Client: The target is CzrA, a bacterial transcriptional repressor that responds to zinc. The sequence may cover only one domain of it, and both chains are numbered straight through.
Target sequence: MTQGPERHAIPSDDALALVADRFRALADPLRLRLLRELMDGERSVQELVSRTGILQPSVSKHLAVLRAEGIVLRRPRGASVFYSIADPSVLELCEIVCRGLERRLSGHLEALSRPATRRSARR
The binder is a nanobody, and this is where it begins.
Starting design: QVQLQESGGGLVQPGGSLRLSCAASGLTFSYYWASWYRQAPGKERELVATTSPTGTIIQYADSVKGRFTISRDNAKNTVSLQMNSLKPEDTAVYYCNLYNRLGRGGANYWGQGTQVTVSS

Here is the predicted structure of the unmutated complex.
């Protein structure tokens, strides 16, 4: 890995495609719900079905998408298969995006709530 | 049971150094933003430093930049704060915090705090 590439390199087109694939894997509310359920530790497919109400074929399909990008790790354990979050950087990304959305939405609500009489306090 | 245990506080002269440590158990530490906050008597709790789950994003309060260094060791489930060039205004109870909005109930865990006193 070229080190601290932020200092010296702009990602190539091939690198941008890989970055896009990771964003695409996260761009689904059901996959985000599955990641949320994995925050408390590893869970089996059956546990994820039970906790989310998402049908097992859909849970398995979404986990496969996340696994293909290295976001989750699949671990067979006895008669069950367990999943956990393998790449905590996706959790960083989600928080950054959520903070940005929160600031934008709060600004809109604040602007709509501002009393008209305060717009020209200096006049 | 999530437990956060701070250590390393104490009394130090201005210009001195202390290293705070926070040991976490009962959760997957690497999933959480790890932060140090502080609260002086009569003041609101304020963010001092924060580090992201992977340690790649680090932010500091302006008042401590260049003097304090936050670090985390995900293998040992610890987050530390190296405090150099301490000033009397750094006197406070320092709290370890683990946070992730995706955690159940917007998981936000706090330690009991450790006292840091900077005085001659």
């Amino acid at each position: 890995m070229t080190q601290g590439p932020e200092r010296h390199a702009i990602p190539s087109d091939d690198a941008l495609a890989l970055v896009a694939d990771r964003f695409r894997a996260l761009a689904d509310p059901l996959r985000l719900r599955l990641l949320r359920e994995l925050m408390d530790g590893e869970r089996s497919v059956q546990e994820l079905v039970s906790r989310t109400g998402i049908l097992q074929p859909s849970v398995s399909k979404h986990l496969a998408v996340l696994r293909a990008e290295g976001i989750v790790l699949r671990r067979p354990r006895g008669a069950s298969v367990f999943y956990s979050i393998a790449d905590p950087s996706v959790l960083e990304l989600c928080e950054i995006v959520c903070r940005g959305l929160e600031r934008r939405l709060s600004g809109h609500l604040e602007a709509l709530s501002r009393p008209a009489t305060r717009r020209s306090a200096r006049r | 049971q999530v437990q956060l245990q701070e250590s390393g506080g104490g009394l130090v002269q201005p210009g001195g150094s202390l290293r705070l440590s926070c040991a976490a158990s009962g959760l997957t530490f690497s999933y959480y933003w790890a932060s140090w906050y502080r609260q002086a008597p009569g003041k609101e709790r304020e963010l001092v430093a924060t580090t992201s789950p992977t340690g790649t994003i680090i932010q500091y309060a302006d008042s401590v930049k260049g003097r304090f260094t936050i670090s985390r060791d995900n293998a040992k489930n610890t987050v530390s704060l190296q405090m150099n060039s301490l000033k009397p205004e750094d006197t406070a109870v320092y709290y370890c915090n683990l946070y992730n909005r995706l955690g159940r109930g917007g998981a936000n865990y706090w330690g009991q705090g450790t006292q840091v006193t900077v005085s001659s």
How does it sit?

Consultant: Structures and binding outcomes alike are computed here, not measured. In the model, the three loops cover a mostly helical face of the target. From CDR1, Tyr31 packs on the target's Met39, Ile85 and Leu91, and its side chain hydrogen-bonds to the backbone of Ile85. Tyr32 also lies on Met39, and Trp33 rests on the target's Glu95. In CDR2, Ser52, Thr54 and Thr56 all hydrogen-bond to the target's Glu92. In CDR3, Tyr99 packs on Glu95, Asn100 on Met39, and Leu102 on Met39 and Cys94. Arg101 forms salt bridges with the target's Glu95 and Glu102, and Arg104 forms one with Asp40.

Client: That design is the incumbent, then. Can you tell me whether asparagine 100 to histidine with arginine 101 to histidine, both in CDR3, improves or worsens binding to the target?

Consultant: It worsens it by a large margin, according to the predictions, so the starting design stays. His100 actually gains contacts, packing on the target's Leu91 and Glu95 as well as Met39 and hydrogen-bonding to the backbone of Leu91. His101 still reaches Glu95 and Glu102, but through hydrogen bonds in place of arginine's salt bridges. A likely reason is that histidine, mostly uncharged at neutral pH, answers those two acids less well.

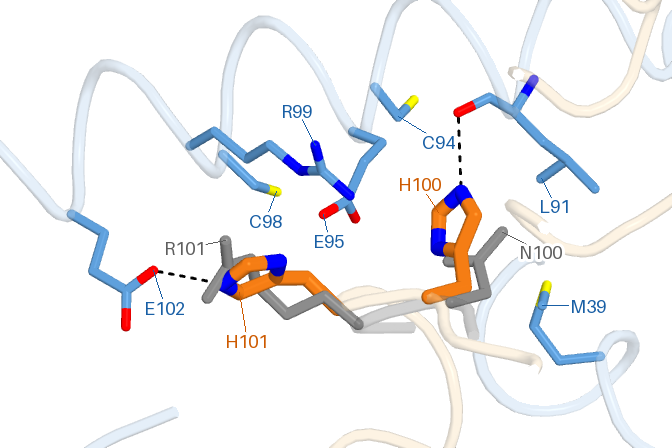
Asparagine 100 to histidine and arginine 101 to histidine, with old side chains in gray, new ones in orange and the target's Met39, Leu91, Cys94, Glu95, Cys98, Arg99 and Glu102 in blue. Only one of the repeated predictions is pictured each time, with dashes for its possible hydrogen bonds; the description keeps to bonds found in a majority of the models.

Client: Is the mutant with serine 30 to glycine in CDR1 and leucine 102 to phenylalanine in CDR3 an improvement over the incumbent for binding the target?

Consultant: Yes, a plain improvement is predicted, and both edits carry forward. Residue 30 only grazes the target's Pro88 before and after. Leu102 touched Met39 and Cys94; Phe102 packs on those plus Leu32, Leu35, Arg36, Leu91 and Cys98. The larger aromatic ring probably fills this greasy patch better, though the pair was not separated. The gain comes despite Arg104 losing its salt bridge with the target's Asp40; it now pairs with Glu37.

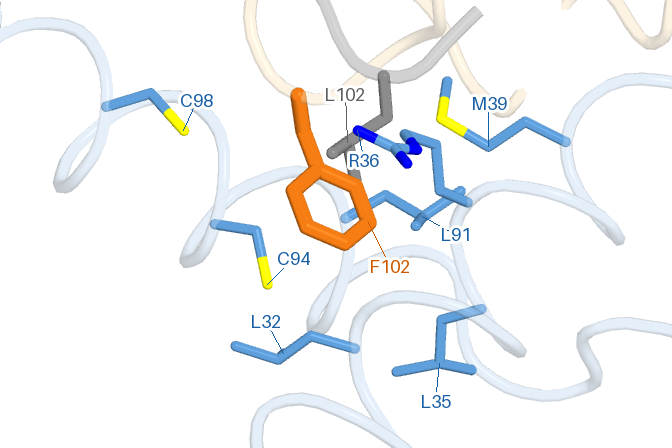
Leucine 102 to phenylalanine, shown with the target's Leu32, Leu35, Arg36, Met39, Leu91, Cys94 and Cys98.

Client: I was wondering whether you might tell me if glycine 30 to threonine together with tyrosine 99 to leucine makes this a weaker binder of the target.

Consultant: Yes, a much weaker binder is predicted, and the incumbent is unchanged. Gly30 made little contact, while Tyr99 in CDR3 packed on the target's Glu95. The model finds no reliable placement for this mutant, so its new contacts can't be read. Leucine does lack tyrosine's ring and hydroxyl, which may matter beside an acid, but the fault could lie with either edit.

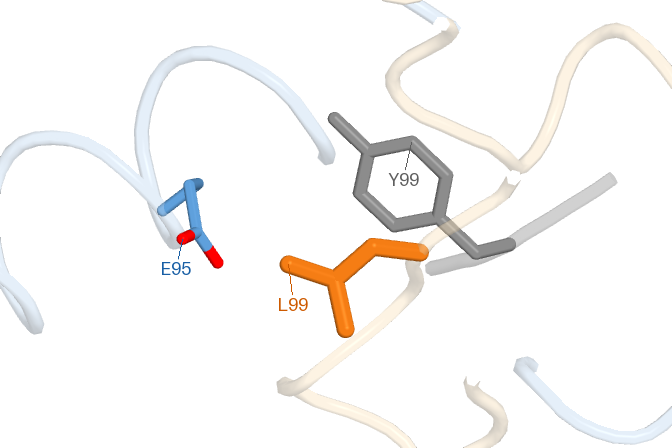
Tyrosine 99 to leucine, shown with the target's Glu95.

Client: Can you tell me whether tyrosine 31 to phenylalanine in CDR1 plus arginine 101 to leucine in CDR3 improves or worsens binding to the target?

Consultant: Worsens it, by a plain margin in the predictions; neither edit is kept. Phe31 holds the packing on Met39, Ile85 and Leu91 and adds Pro88, but it loses the hydrogen bond to Ile85's backbone. Leu101 still packs on Glu95, Cys98 and Arg99, and now Glu102, yet both salt bridges are gone. The packing survives, so the lost polar and charged contacts are the likelier cause, without saying which counts more.

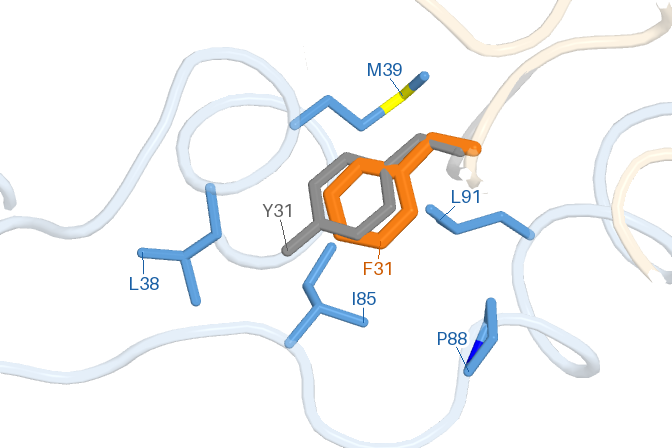
Tyrosine 31 to phenylalanine, shown with the target's Leu38, Met39, Ile85, Pro88 and Leu91.

Client: Is the mutant carrying serine 52 to glycine in CDR2 and arginine 104 to valine in CDR3 an improvement over the incumbent for binding the target?

Consultant: No, it is a step backward in the predictions, and the incumbent holds. Ser52 packed on the target's Glu92 and hydrogen-bonded to it; Gly52, with no side chain, hardly meets it. Arg104 had a salt bridge with Glu37, which uncharged Val104 cannot make. Arginine also sat close to the target's Arg36 and Arg51, an unfavorable pairing of like charges, but removing that strain does not rescue the pair of edits.

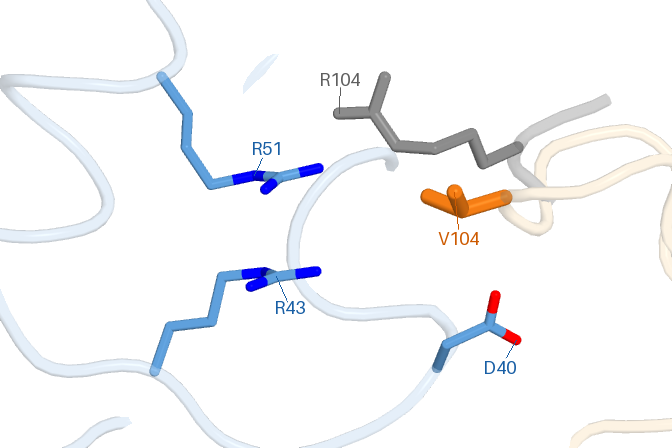
Arginine 104 to valine, with the old binder laid onto the new pose and the target's Asp40, Arg43 and Arg51 drawn.

Client: I was wondering whether you might tell me if serine 52 to alanine along with phenylalanine 102 to tryptophan makes this a weaker binder of the target.

Consultant: It does, by a plain margin in the predictions, so Ser52 and Phe102 remain. Ala52 keeps its packing on the target's Glu92 but loses the hydrogen bond. Trp102 still covers Leu32, Leu35, Arg36, Met39 and Cys94, but no longer Leu91 or Cys98. Tryptophan may simply be too bulky to settle as phenylalanine does. Arg104 regains its salt bridge with Asp40, though Arg101 stops packing on Glu95.

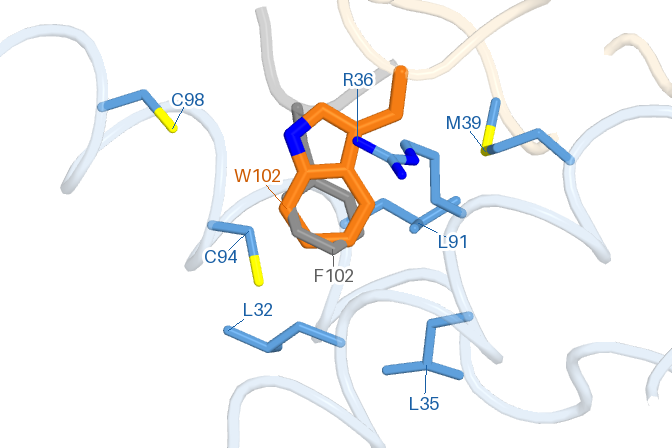
Phenylalanine 102 to tryptophan, shown with the target's Leu32, Leu35, Arg36, Met39, Leu91, Cys94 and Cys98.

Client: Can you tell me whether tryptophan 33 to arginine in CDR1 with phenylalanine 102 to isoleucine in CDR3 improves or worsens binding to the target?

Consultant: It is predicted to worsen binding greatly, and the incumbent stands. Trp33 packed on the target's Glu95, and Phe102 on the wide patch from Leu32 to Cys98. The mutant's position is too uncertain to show what replaces them. Arginine's charge should suit Glu95 on paper, so the contacts don't explain that half; isoleucine is greasy but smaller than phenylalanine and has no ring, which may leave the patch underfilled.

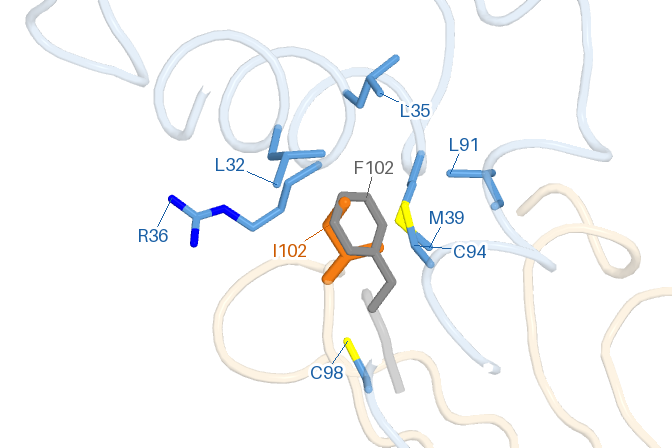
Phenylalanine 102 to isoleucine, shown with the target's Leu32, Leu35, Arg36, Met39, Leu91, Cys94 and Cys98.

Client: Is the mutant with tyrosine 31 to lysine in CDR1 and threonine 56 to arginine in CDR2 an improvement over the incumbent for binding the target?

Consultant: No, the predictions put it far behind, and nothing carries over. Tyr31 supplied packing on Met39, Ile85 and Leu91 plus the hydrogen bond to Ile85's backbone, while Thr56 hydrogen-bonded to the target's Glu92. No dependable pose emerges for the mutant. A charged lysine is probably a poor tenant among mostly greasy neighbors; why arginine near Glu92 doesn't compensate is not something the contacts reveal.

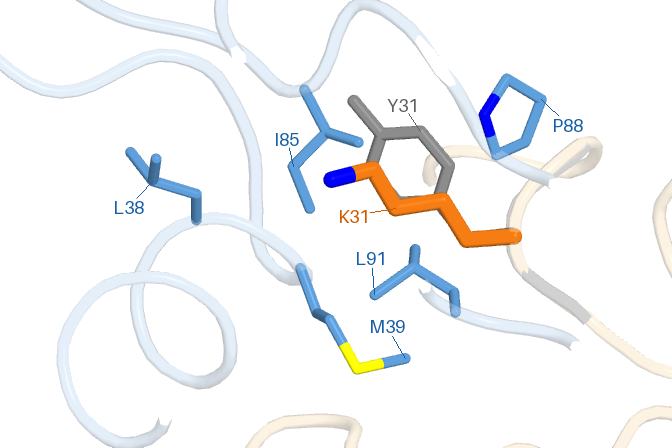
Tyrosine 31 to lysine, with the variant laid onto the earlier design's pose and the target's Leu38, Met39, Ile85, Pro88 and Leu91 drawn.

Client: I was wondering whether you might tell me if tyrosine 31 to isoleucine combined with tyrosine 99 to lysine makes this a weaker binder of the target.

Consultant: Much weaker, on the predictions, and both tyrosines stay. Tyr31 sits against Met39, Ile85 and Leu91, and Tyr99 against the target's Glu95. The model is unsure where this mutant lands, so the replacements' contacts are unknown. Isoleucine is greasy enough for the first site but cannot form tyrosine's hydrogen bond, which may be part of the trouble. Lysine 99's share can't be separated out.

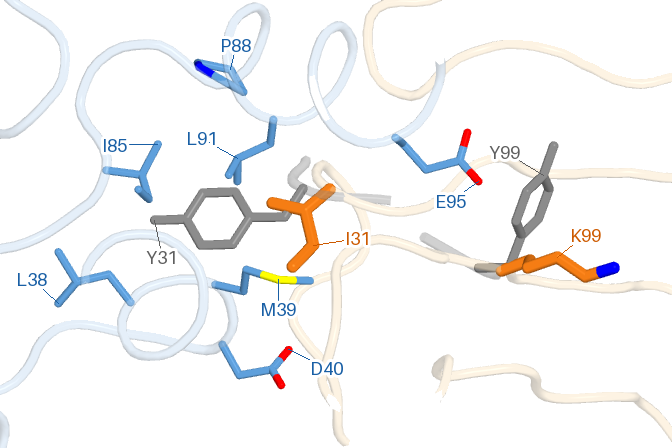
Tyrosine 31 to isoleucine and tyrosine 99 to lysine, shown with the target's Leu38, Met39, Asp40, Ile85, Pro88, Leu91 and Glu95.

Client: Can you tell me whether glycine 30 to serine with tryptophan 33 to tyrosine, both in CDR1, improves or worsens binding to the target?

Consultant: Improves it, by a plain margin in the predictions, and both edits join the incumbent. Ser30, the starting residue restored, grazes the target's Pro88 much as glycine did. Trp33 packed only on Glu95; Tyr33 packs on Glu92 and Glu95 and also hydrogen-bonds to Glu95. Ile57 in CDR2 now packs on Glu92 too. Tyrosine's pairing of a ring with a hydroxyl plausibly suits this acidic spot, though the two edits were only tried together.

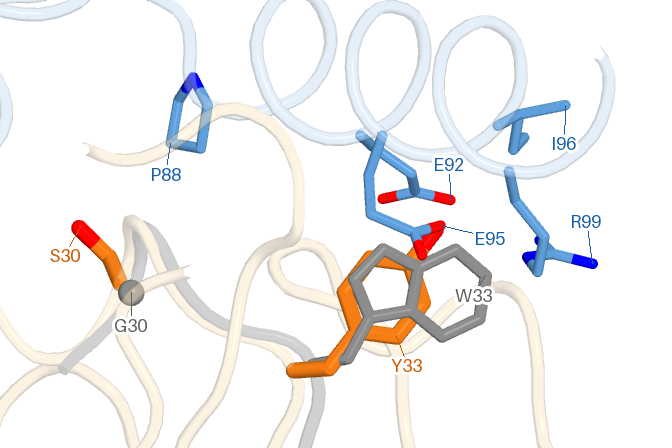
Tryptophan 33 to tyrosine and glycine 30 to serine, shown with the target's Pro88, Glu92, Glu95, Ile96 and Arg99.

Client: Is the mutant with serine 30 to isoleucine and tyrosine 33 to valine an improvement over the incumbent for binding the target?

Consultant: No, it falls far short in the predictions, and the incumbent keeps Ser30 and Tyr33. Ile30 does gain packing on the target's Pro88. Val33, however, keeps only the packing on Glu95, losing the hydrogen bond there and the contact with Glu92, which Ile57 also gives up. Valine has no polar group to offer an acid, a likely part of the loss.

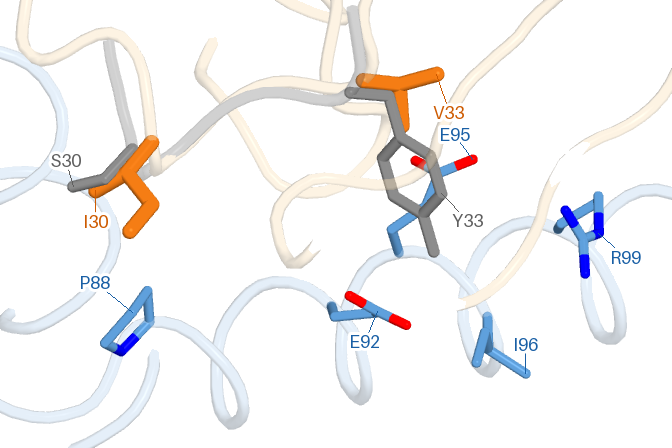
Tyrosine 33 to valine and serine 30 to isoleucine, shown with the target's Pro88, Glu92, Glu95, Ile96 and Arg99.

Client: I was wondering whether you might tell me if threonine 56 to histidine plus phenylalanine 102 to arginine makes this a weaker binder of the target.

Consultant: Yes, far weaker by prediction, so both edits are dropped. Thr56 hydrogen-bonded to the target's Glu92, and Phe102 filled the patch around Leu32, Leu35, Met39, Leu91 and Cys94. The mutant has no trustworthy pose. Putting arginine's charge into that greasy patch, which also borders the target's own Arg36, is a probable problem; histidine 56's effect stays unresolved.

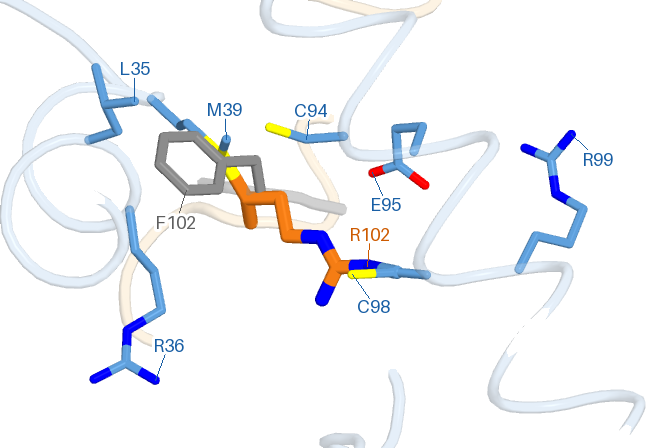
Phenylalanine 102 to arginine, shown with the target's Leu35, Arg36, Met39, Cys94, Glu95, Cys98 and Arg99.

Client: Can you tell me whether tyrosine 31 to glutamate in CDR1 and isoleucine 57 to methionine in CDR2 improves or worsens binding to the target?

Consultant: The prediction is a large worsening, and the incumbent is untouched. Tyr31 had its packing on Met39, Ile85 and Leu91 and its hydrogen bond to Ile85's backbone; Ile57 packed on the target's Glu92. The modelled placement is too doubtful to read new contacts. A negative charge among Tyr31's greasy neighbors is the more obvious liability, but methionine 57 was not tested alone.

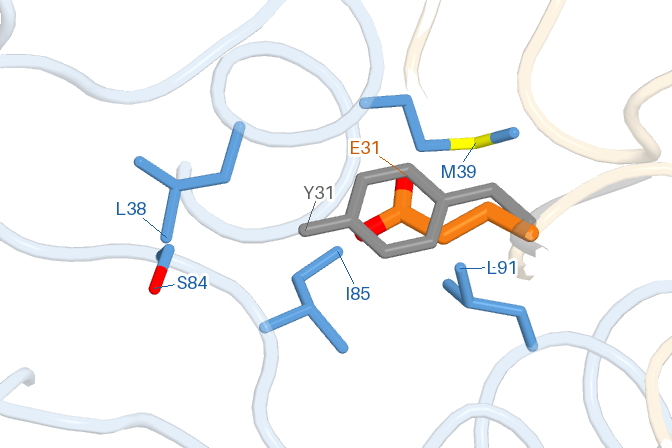
Tyrosine 31 to glutamate, with the variant laid onto the earlier design's pose and the target's Leu38, Met39, Ser84, Ile85 and Leu91 drawn.

Client: Is the mutant with serine 52 to glycine and threonine 56 to isoleucine, both in CDR2, an improvement over the incumbent for binding the target?

Consultant: No, it is predicted to be much worse, and the CDR2 residues stay as they were. Ser52 and Thr56 each hydrogen-bonded to the target's Glu92. Gly52 scarcely meets it, and Ile56 finds no steady contact at all. Neither replacement has a polar side chain for that acid, which probably hurts. Elsewhere, Tyr33 loses its hydrogen bond to Glu95, Ile57 its packing on Glu92, and Asn100 its packing on Glu95.

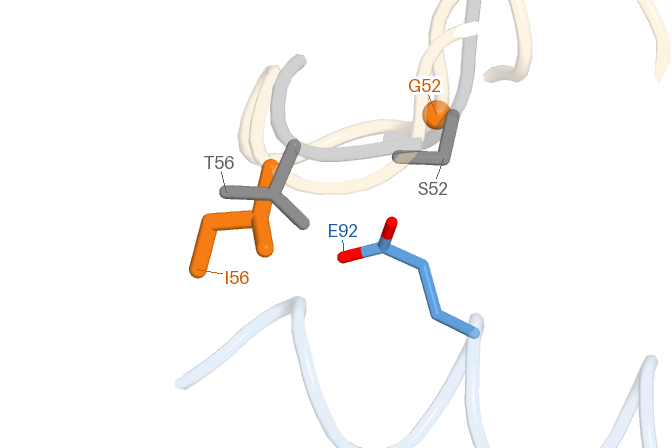
Serine 52 to glycine and threonine 56 to isoleucine, shown with the target's Glu92.

Client: I was wondering whether you might tell me if serine 30 to phenylalanine with tyrosine 33 to histidine makes this a weaker binder of the target.

Consultant: Yes, and by a large margin in the predictions; the incumbent remains. Phe30 picks up packing on the target's Pro88, but His33 holds only the packing on Glu95, without tyrosine's hydrogen bond or its contact with Glu92. Histidine is polar and aromatic, yet in this pose it doesn't replace what tyrosine did, which may account for some of the drop.

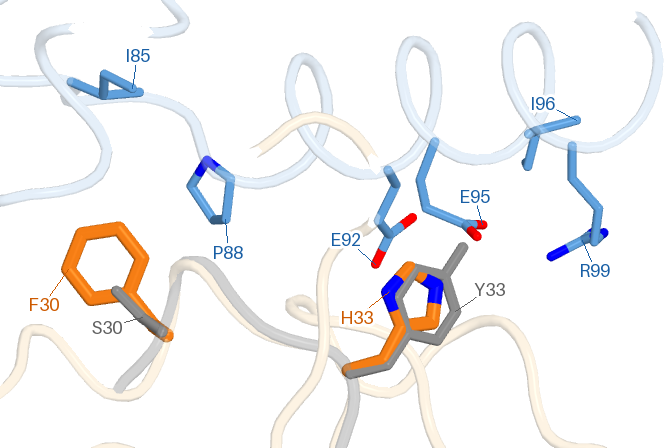
Tyrosine 33 to histidine and serine 30 to phenylalanine, shown with the target's Ile85, Pro88, Glu92, Glu95, Ile96 and Arg99.

Client: Can you tell me whether tyrosine 33 to asparagine in CDR1 with glycine 103 to leucine in CDR3 improves or worsens binding to the target?

Consultant: Worsens it greatly, the predictions say, and neither edit is adopted. Asn33 keeps the hydrogen bond to the target's Glu95 but loses the packing on Glu92 and Glu95, as expected for a smaller side chain with no ring. Leu103 gains packing on Met39, where glycine barely reached, while Tyr32 loses its own contact with Met39. Which edit costs more is unclear.

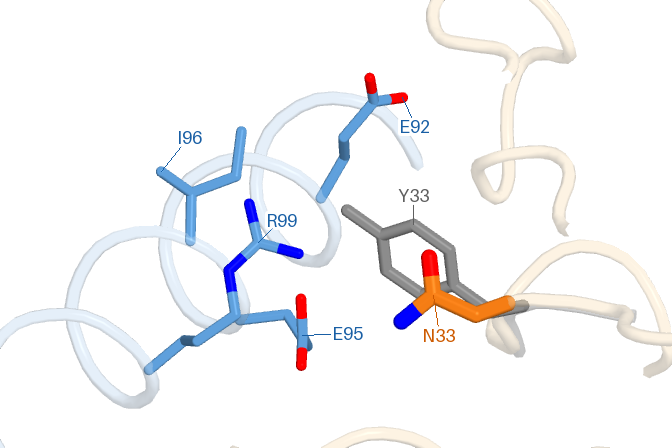
Tyrosine 33 to asparagine, shown with the target's Glu92, Glu95, Ile96 and Arg99.

Client: Which design stands at the end?

Consultant: The one carrying leucine 102 to phenylalanine and tryptophan 33 to tyrosine, with serine back at position 30. It is predicted to bind far better than the starting design, though its modelled interface earns only moderate confidence.
Final design: QVQLQESGGGLVQPGGSLRLSCAASGLTFSYYYASWYRQAPGKERELVATTSPTGTIIQYADSVKGRFTISRDNAKNTVSLQMNSLKPEDTAVYYCNLYNRFGRGGANYWGQGTQVTVSS

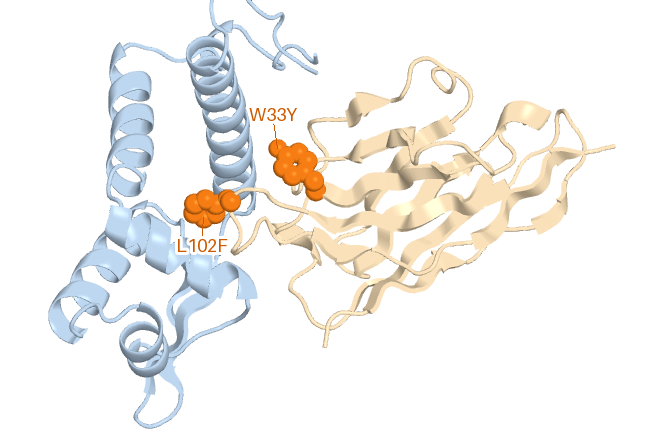
The whole final complex, with the target in pale blue, the binder in pale orange and the side chains that differ from the start as orange spheres.

Client: So what does this target want from a binder?

Consultant: The predictions favor a greasy anchor ringed by polar and charged contacts. At 102, phenylalanine is the best side chain tried for the patch around the target's Leu32, Leu35, Met39, Leu91 and Cys94; leucine, isoleucine, tryptophan and arginine all sit in lower-ranked designs. At 31, keep tyrosine, which combines packing with a hydrogen bond to Ile85's backbone; phenylalanine, isoleucine, lysine and glutamate all accompany losses.

The acids Glu92, Glu95 and Glu102 call for matching partners. Tyrosine at 33 offers both ring and hydrogen bond, and tryptophan, valine, histidine and asparagine each lack part of that in the models. Small hydroxyl side chains at 52 and 56 serve Glu92, and arginine at 101 serves Glu95 and Glu102. Keeping tyrosine at 99 and arginine at 104 also looks prudent. At 30, serine or glycine is enough: larger residues appear only in poor mutants, even when they gain contact with Pro88.

Avoid charge in the greasy patch, and avoid trading away polar contacts with the acids for a little extra packing. Every mutant here changes two positions at once, so these are well-supported leanings for the design as a whole, not proven effects of single residues.